Nanobody design against a rhodanese domain-containing protein from Eubacteriales

Target sequence: MREEKLLNYLKTSCHGRENRKSGRELARTLGIHVKDLQKLVKRLRKKKKPIASDQYGYYYAATAAELCDSMDFLQGMADGLMEDIRNMRGSLNSYREKEGEQNG

Starting nanobody, numbered sequentially along the chain: QVQLVESGGGLVQAGGSLRLSCAASGSIKSILFAGWYRQAPGKQREVVATSVIGGPPDYADSVKGRFTISRDNDKNTVDLQMNNLKPEDTADYYCRAFITLVNGGSSSYWGQGTQVTVSS

A model of the two together, with the target as the first chain:
Amino acid sequence: MREEKLLNYLKTSCHGRENRKSGRELARTLGIHVKDLQKLVKRLRKKKKPIASDQYGYYYAATAAELCDSMDFLQGMADGLMEDIRNMRGSLNSYREKEGEQNG
Amino acid sequence: QVQLVESGGGLVQAGGSLRLSCAASGSIKSILFAGWYRQAPGKQREVVATSVIGGPPDYADSVKGRFTISRDNDKNTVDLQMNNLKPEDTADYYCRAFITLVNGGSSSYWGQGTQVTVSS
Repeated sequence: MREEKLLNYLKTSCHGRENRKSGRELARTLGIHVKDLQKLVKRLRKKKKPIASDQYGYYYAATAAELCDSMDFLQGMADGLMEDIRNMRGSLNSYREKEGEQNG
Repeated sequence: QVQLVESGGGLVQAGGSLRLSCAASGSIKSILFAGWYRQAPGKQREVVATSVIGGPPDYADSVKGRFTISRDNDKNTVDLQMNNLKPEDTADYYCRAFITLVNGGSSSYWGQGTQVTVSS
């Protein structure tokens, strides 16, 4: 019900990037918390609905190009997380130095 | 790694034709989306033509009936046939593709661009 309301609102009022709305505005319009909105978007995407987003908000993608723009945005966020993991992996060296102190 | 390389740009008289080609190289399983974009000096980059795997092509209104996007999945190329060119078609043209890799994952790639100049 809330999921279907979000989908219909995006299709009718947020169709295309030019009509994107912030997560805060969408949450307010639907009478829900922003964290709940994020969960609903995830469920809609799991159902293969073309729910696009960028740094400014959410919209129903009007074209494949708009959807690809959104996928690039999400990929950029994922790449950042992967870089964080790689950097954290490198910091394991400080614990080898501690083990070297123990041994040596 | 995937690399997209555009070719076929140049100088042409109004009313003329050009064929742009985009060659994708690398460990490609499939090209899910391909598109041609353009950017004129001082303007935002805009979509010109797109092709989603298994779907019909889509075109910007300004080029409908004059431009045709086509794909060769065996050669991993995406071409843009441009007919009845007008001075307002003058721009740098860019190839974009969203590609699934052989060993998993998918990502978007852009070419470096090819310039098209249409003189009156």

All structures and binding effects described here are computed predictions, and none has been measured.

The first candidate puts arginine in place of Phe33 in CDR1, with leucine for Ser106 and threonine for Ser107 in CDR3. It ranks far lower than the starting design, our initial reference, and has no reliable pose. Phe33 lies against target Ala64, Ala65 and Cys68, while both serines only graze target Gln75. A charge on that small, nonpolar helical patch is a plausible cause, though the substitutions cannot be separated.

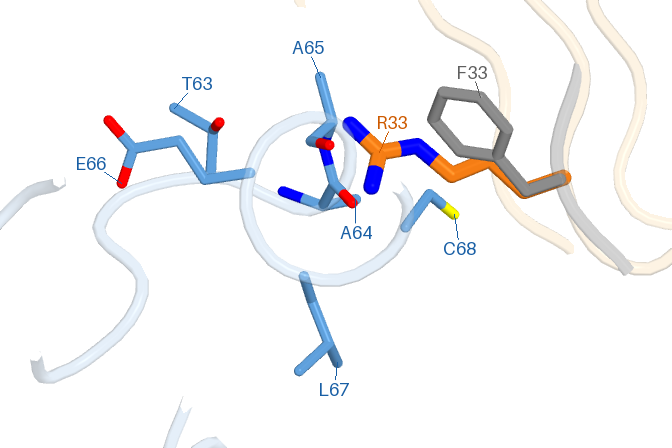
Arginine for Phe33, overlaid on the earlier pose near target Ala64, Ala65 and Cys68, with the old side chain gray, the new orange and target residues blue. In every panel, a dashed line is a polar contact in that particular model; the text follows the consensus of the predictions, so the two can differ.

Next come leucines in place of Phe33 and CDR3's Phe98, with serine for Thr50 in CDR2. This ranks far lower, and its placement is uncertain. Thr50 has no stable contact, but Phe98 rests on target Met71, so shrinking both rings may remove too much nonpolar surface.

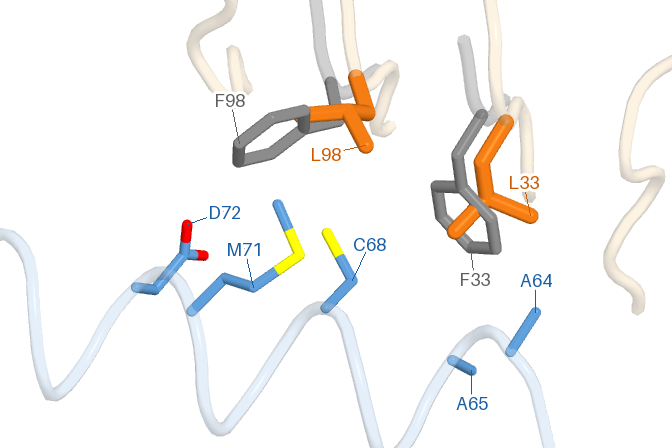
Leucines for Phe33 and Phe98, with target Ala64, Ala65, Cys68, Met71 and Asp72.

Tyrosine in place of Phe98, on its own, ranks higher and becomes the reference. The ring keeps target Met71 and now reaches Cys68 too. No hydrogen bond to the target appears for the hydroxyl, so the gain probably comes from fuller packing against these sulfur-containing side chains.

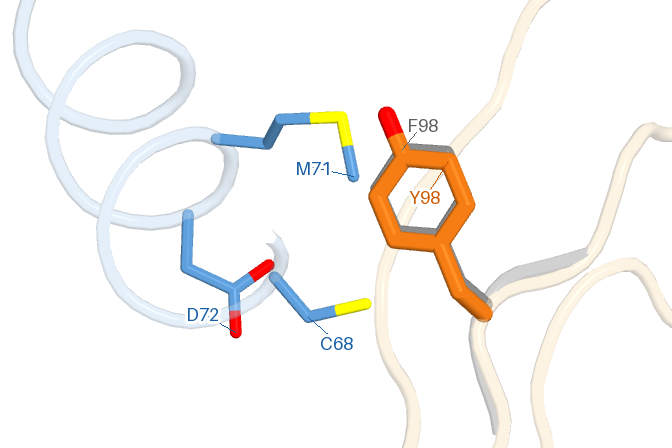
Tyrosine for Phe98, beside target Cys68, Met71 and Asp72.

With leucine in place of Phe33, threonine for Pro56 in CDR2 and aspartate for Leu101 in CDR3, the candidate ranks about level, and the reference stands. Leu33 holds target Ala64 and Cys68 but loses Ala65, while positions 56 and 101 stay out of steady contact. Target Asp72 gains a contact with Tyr98 and a backbone hydrogen bond with the binder's Ser108. A ring at 33 appears dispensable.

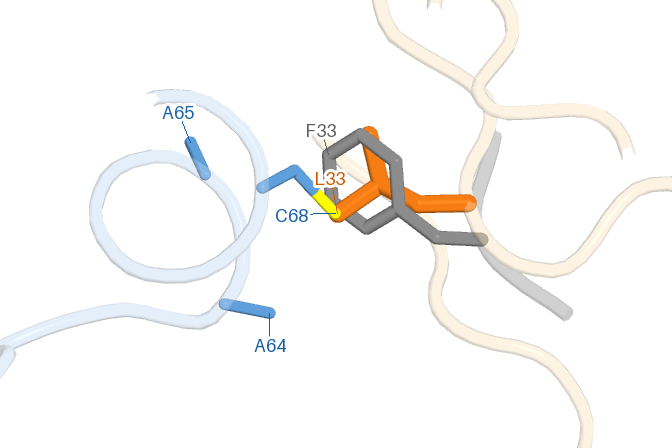
Leucine for Phe33, facing target Ala64, Ala65 and Cys68.

Pairing leucine in place of Phe33 with methionine in place of CDR3's Arg96 ranks far lower, leaving no trustworthy complex. Arg96 forms salt bridges with target Asp69 and Asp72, lies against Cys68 and hydrogen-bonds to its backbone. Methionine offers length without charge, and since Leu33 was just tolerated, it is the likelier culprit.

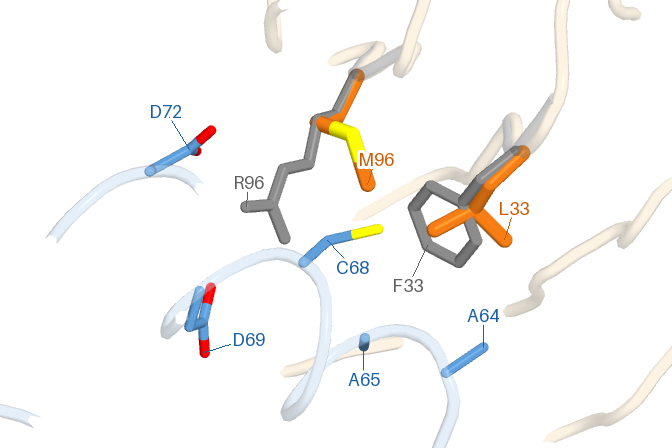
Leucine for Phe33 and methionine for Arg96, overlaid on the earlier pose near target Ala64, Cys68, Asp69 and Asp72.

Isoleucine in place of CDR1's Ser30, leucine for Phe33 and glycine for Ser106 together rank lower. Leu33 again gives up target Ala65, position 30 makes no lasting contact, and Gly106 brushes target Gln75 as serine did. These contacts do not readily explain the drop.

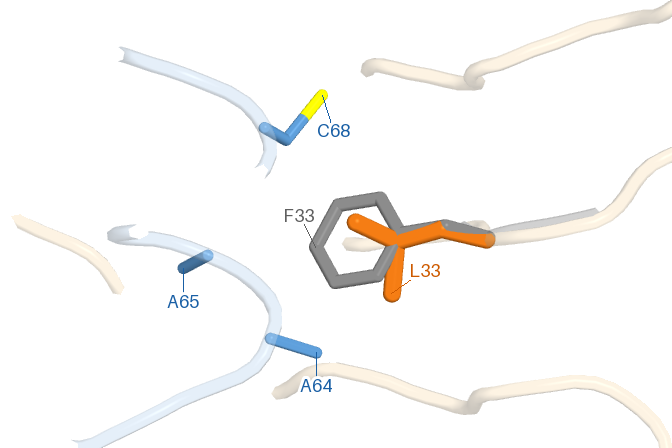
Leucine for Phe33, with target Ala64, Ala65 and Cys68.

The next candidate has tryptophan in place of Phe33 and glycine in place of Arg96. It ranks far lower and cannot be placed with confidence. Glycine leaves nothing to pair with target Asp69 and Asp72, which could suffice as an explanation, so we learn little about tryptophan's fit on the alanine patch.

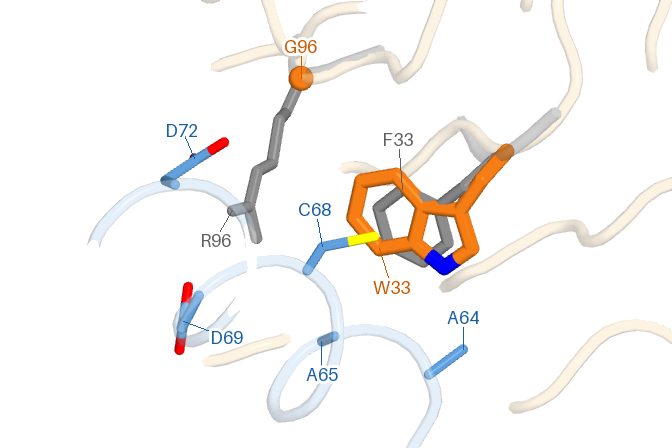
Tryptophan for Phe33 and glycine for Arg96, overlaid on the earlier pose near target Ala64, Cys68, Asp69 and Asp72.

Leucine in place of CDR2's Val52, tyrosine for Arg96 and methionine for Tyr98 rank far lower as a set, without a dependable pose. Val52 only skims target Ala64. The heavier losses are presumably the charge facing the target's aspartates and the ring over its Cys68 and Met71.

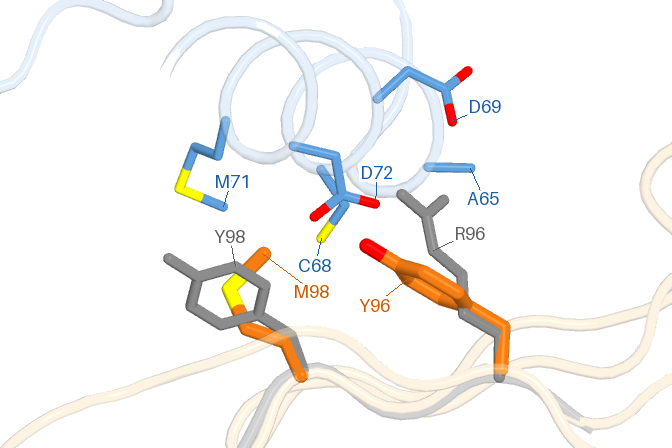
Tyrosine for Arg96 and methionine for Tyr98, overlaid on the earlier pose near target Cys68, Asp69, Met71 and Asp72.

A candidate with leucine in place of Phe33 and methionine in place of Tyr98 ranks far lower, its binding mode unresolved even with Arg96 intact. Leu33 has been tolerated alongside Tyr98, which suggests that flexible methionine cannot replace the flat ring on target Cys68 and Met71.

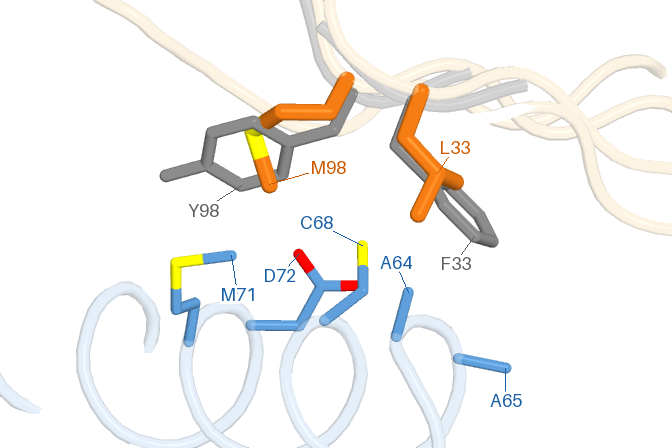
Methionine for Tyr98 and leucine for Phe33, with target Ala64, Ala65, Cys68, Met71 and Asp72.

Threonine in place of Arg96, with nothing else changed, ranks far lower and yields no credible pose. Here the effect belongs to one position. Short, neutral threonine cannot form salt bridges to target Asp69 and Asp72, which seem to anchor the complex.

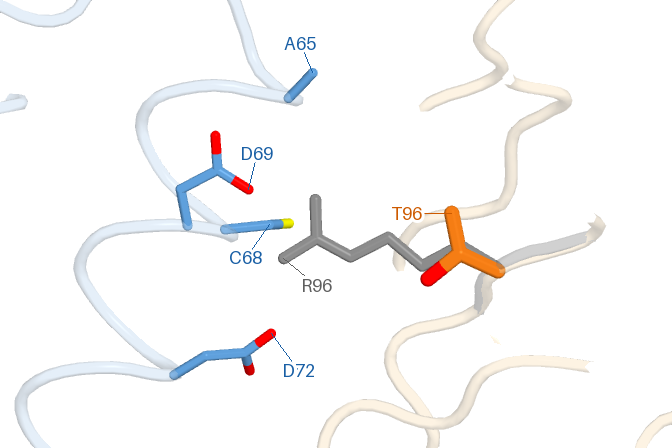
Threonine for Arg96, overlaid on the earlier pose near target Cys68, Asp69 and Asp72.

Combining leucine in place of Phe33, glycine for Ser106 and arginine for Ser107 ranks higher, and all three pass into the new reference. Leu33 covers target Ala64 and Cys68, and Gly106 still just brushes target Gln75. Where Ser107 had no steady partner, arginine lies along Gln75 and forms a salt bridge with target Asp79, farther along the helix. That is the likely gain, although arginine is not tested alone.

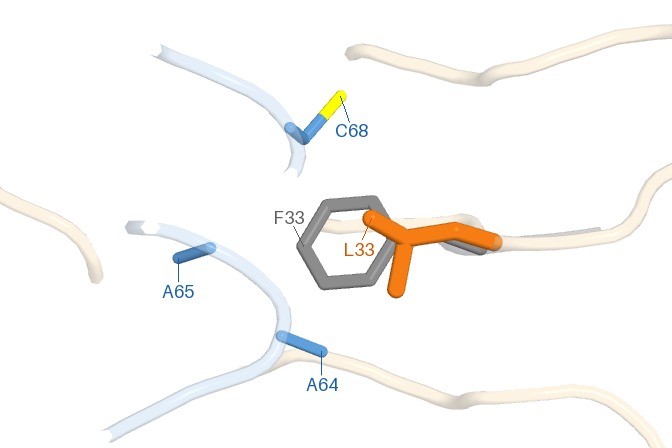
Leucine for Phe33, against target Ala64, Ala65 and Cys68.

Threonine in place of Leu33, with glutamates for Arg107 and Ser108, ranks far lower, and no convincing complex emerges. Arg107 was paired with target Asp79 and Ser108 hydrogen-bonded to target Asp72, so both glutamates would face like charges. Threonine also offers less nonpolar surface to target Ala64 and Cys68.

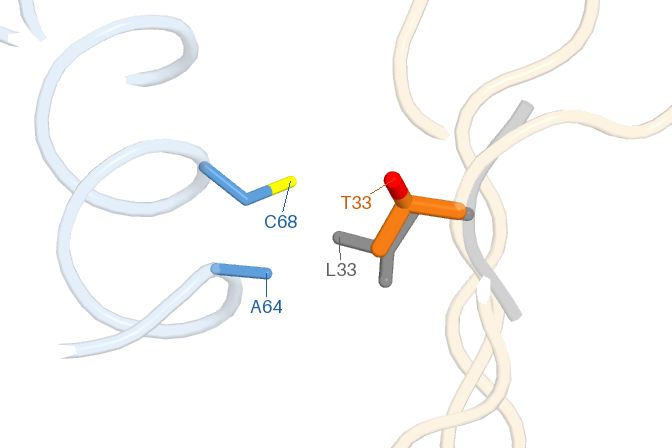
Threonine for Leu33, overlaid on the earlier pose near target Ala64 and Cys68.

Isoleucines in place of Thr100 and Gly105, both in CDR3, rank higher and are carried forward as the reference. Neither old residue had a stable contact; Ile100 still has none, and Ile105 only grazes target Gln75. Elsewhere, Val52 settles against target Ala64, Tyr98 reaches target Asp72 and Ser108 adds a backbone hydrogen bond to it, while Arg96 loses its bond to the target's Cys68 backbone. The branched side chains may help indirectly by shaping the loop.

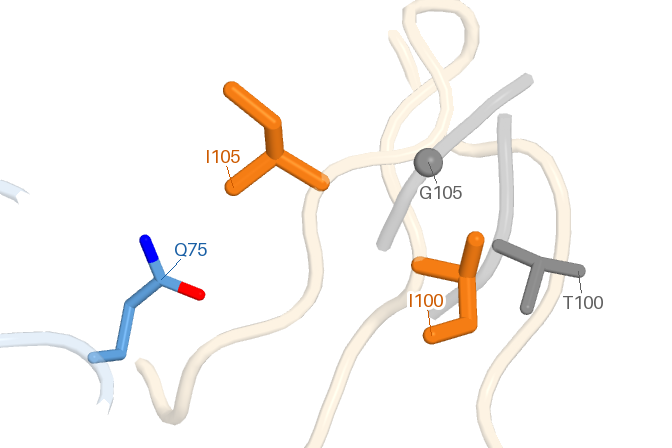
Isoleucines for Gly105 and Thr100, with target Gln75.

Glutamine in place of Ile105, tyrosine for Arg107 and lysine for Ser108 give a candidate that ranks far lower, with no well-defined pose. Ile105 had little contact to lose, but tyrosine forfeits the salt bridge to target Asp79. Despite its suitable charge, lysine may be too long for the close hydrogen bonding that serine makes with target Asp72.

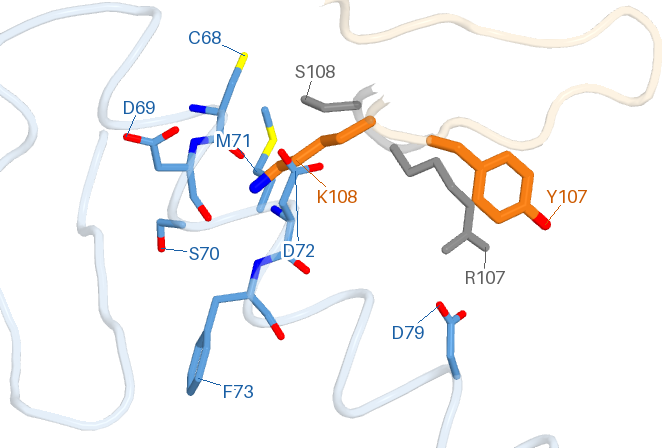
Tyrosine for Arg107 and lysine for Ser108, overlaid on the earlier pose near target Asp72 and Asp79.

Arginine in place of Tyr98, together with aspartate for Gly106, ranks far lower. Arg98 keeps target Cys68 and Met71 and even forms a salt bridge with Asp72, while position 106 shifts its light touch from target Gln75 to Met71. However, Val52 leaves target Ala64, and Ser108 loses its backbone bond to Asp72. The new ion pair may not repay the lost ring, and Asp106 may be unwelcome near an acidic helix.

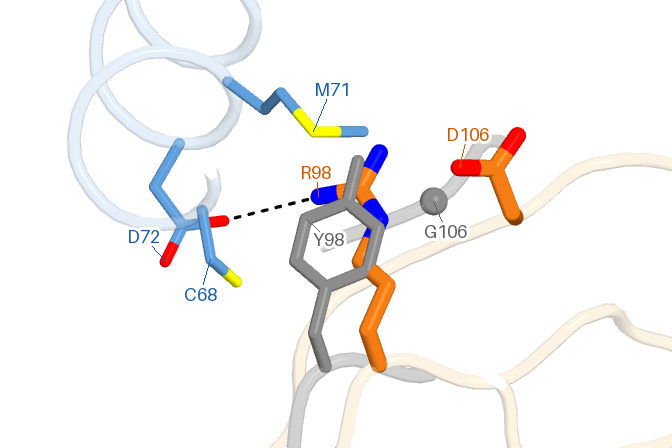
Arginine for Tyr98 and aspartate for Gly106, with target Cys68, Met71 and Asp72.

Another candidate takes phenylalanine in place of CDR2's Asp58, arginine for Tyr98 and tyrosine for Arg107, and ranks far lower. Phe58 rests on target Thr63, a loop residue that aspartate hardly reached, and Arg98 again pairs with target Asp72. Tyr107 lies against target Gln75 and Asp79, replacing the salt bridge with a hydrogen bond. Contacts are plentiful, but ring and charge have traded places, and the original arrangement seems to suit the helix better.

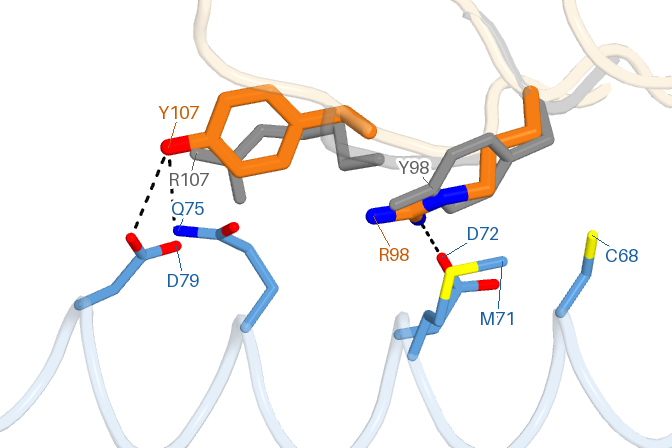
Arginine for Tyr98 and tyrosine for Arg107, along target Cys68, Met71, Asp72, Gln75 and Asp79.

With isoleucine in place of Val52 and leucine in place of Tyr98, the design ranks far lower. Ile52 loses target Ala64, Leu98 retains only target Met71, and Ser108's backbone bond to target Asp72 disappears. Every candidate lacking a ring at 98 has fared badly, which points to a need for one, though each carried other substitutions.

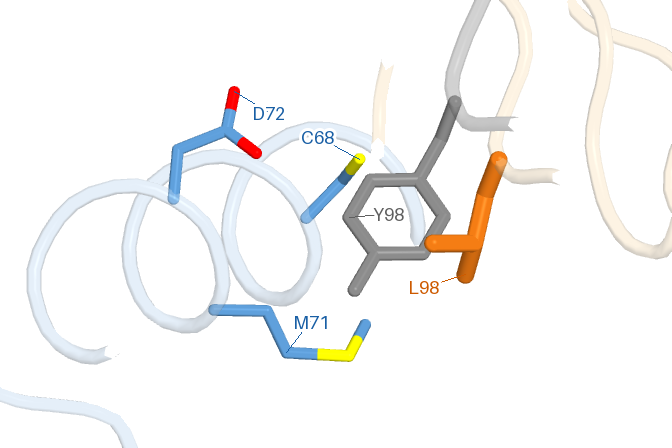
Leucine for Tyr98, near target Cys68, Met71 and Asp72.

Tyrosine in place of Leu33, as a single substitution, ranks lower. It adds target Ala65 to Ala64 and Cys68, and Arg96 regains its bond to the Cys68 backbone. Yet Val52 loses Ala64, and Tyr98 loses target Cys68 and Asp72. The larger, hydroxyl-bearing ring appears to win contact at its neighbors' expense.

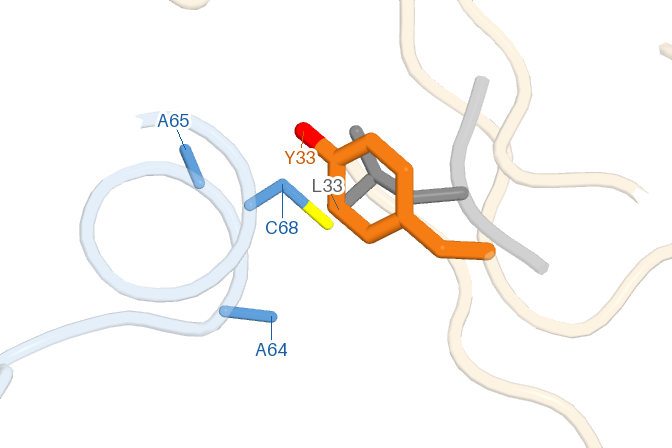
Tyrosine for Leu33, over target Ala64, Ala65 and Cys68.

Lysine in place of Arg96 ranks lower. The salt bridges to target Asp69 and Asp72 survive, and the binder's Val47 now meets target Ala65. But Val52 slips off target Ala64, and Asp72 loses both its Tyr98 contact and its backbone bond with Ser108. Positive charge seems enough to preserve the pose, while arginine's broad guanidinium group may seat the surrounding residues better.

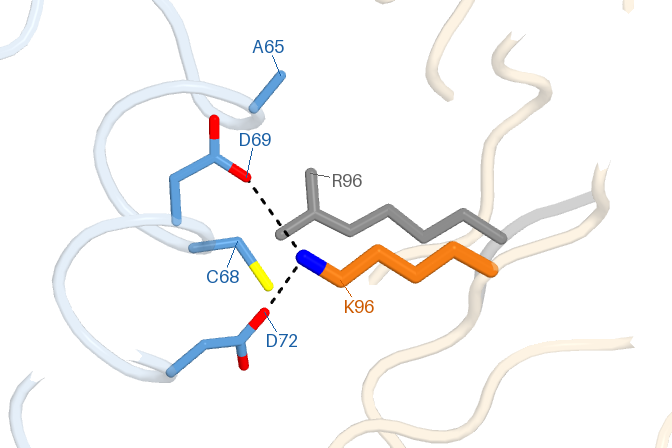
Lysine for Arg96, with target Ala65, Cys68, Asp69 and Asp72.

The best design overall is therefore the reference carrying Leu33, Tyr98, Ile100, Ile105, Gly106 and Arg107. It ranks far higher than the start, and its interface is predicted with confidence.

Final sequence: QVQLVESGGGLVQAGGSLRLSCAASGSIKSILLAGWYRQAPGKQREVVATSVIGGPPDYADSVKGRFTISRDNDKNTVDLQMNNLKPEDTADYYCRAYIILVNGIGRSYWGQGTQVTVSS

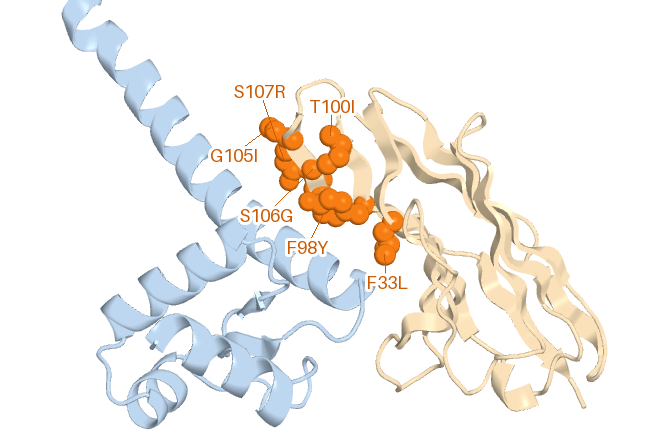
The final complex, with the target pale blue, the binder pale orange and side chains that differ from the start as orange spheres.

The predictions favor a binder that follows the target's helical surface from Ala64 to Asp79, nonpolar at one end and positively charged beside the aspartates. Binder position 96 wants arginine for target Asp69 and Asp72, and position 98 an aromatic ring, preferably tyrosine, across target Cys68, Met71 and Asp72. Arginine at 107 reaches target Gln75 and Asp79, while the small Ser108 hydrogen-bonds to Asp72. Leucine or phenylalanine at 33 suits the patch around target Ala64, helped by Val52, and the isoleucines at 100 and 105 appear useful as a pair despite little direct contact.

The predictions argue against a neutral residue at 96 and tyrosine at 33. Less directly, since they came in combinations, they disfavor losing the ring at 98 or the arginine at 107, charged or small polar residues at 33, and acidic side chains at 106 to 108. An added contact is a poor guide to predicted binding when it displaces others or replaces a better-matched side chain.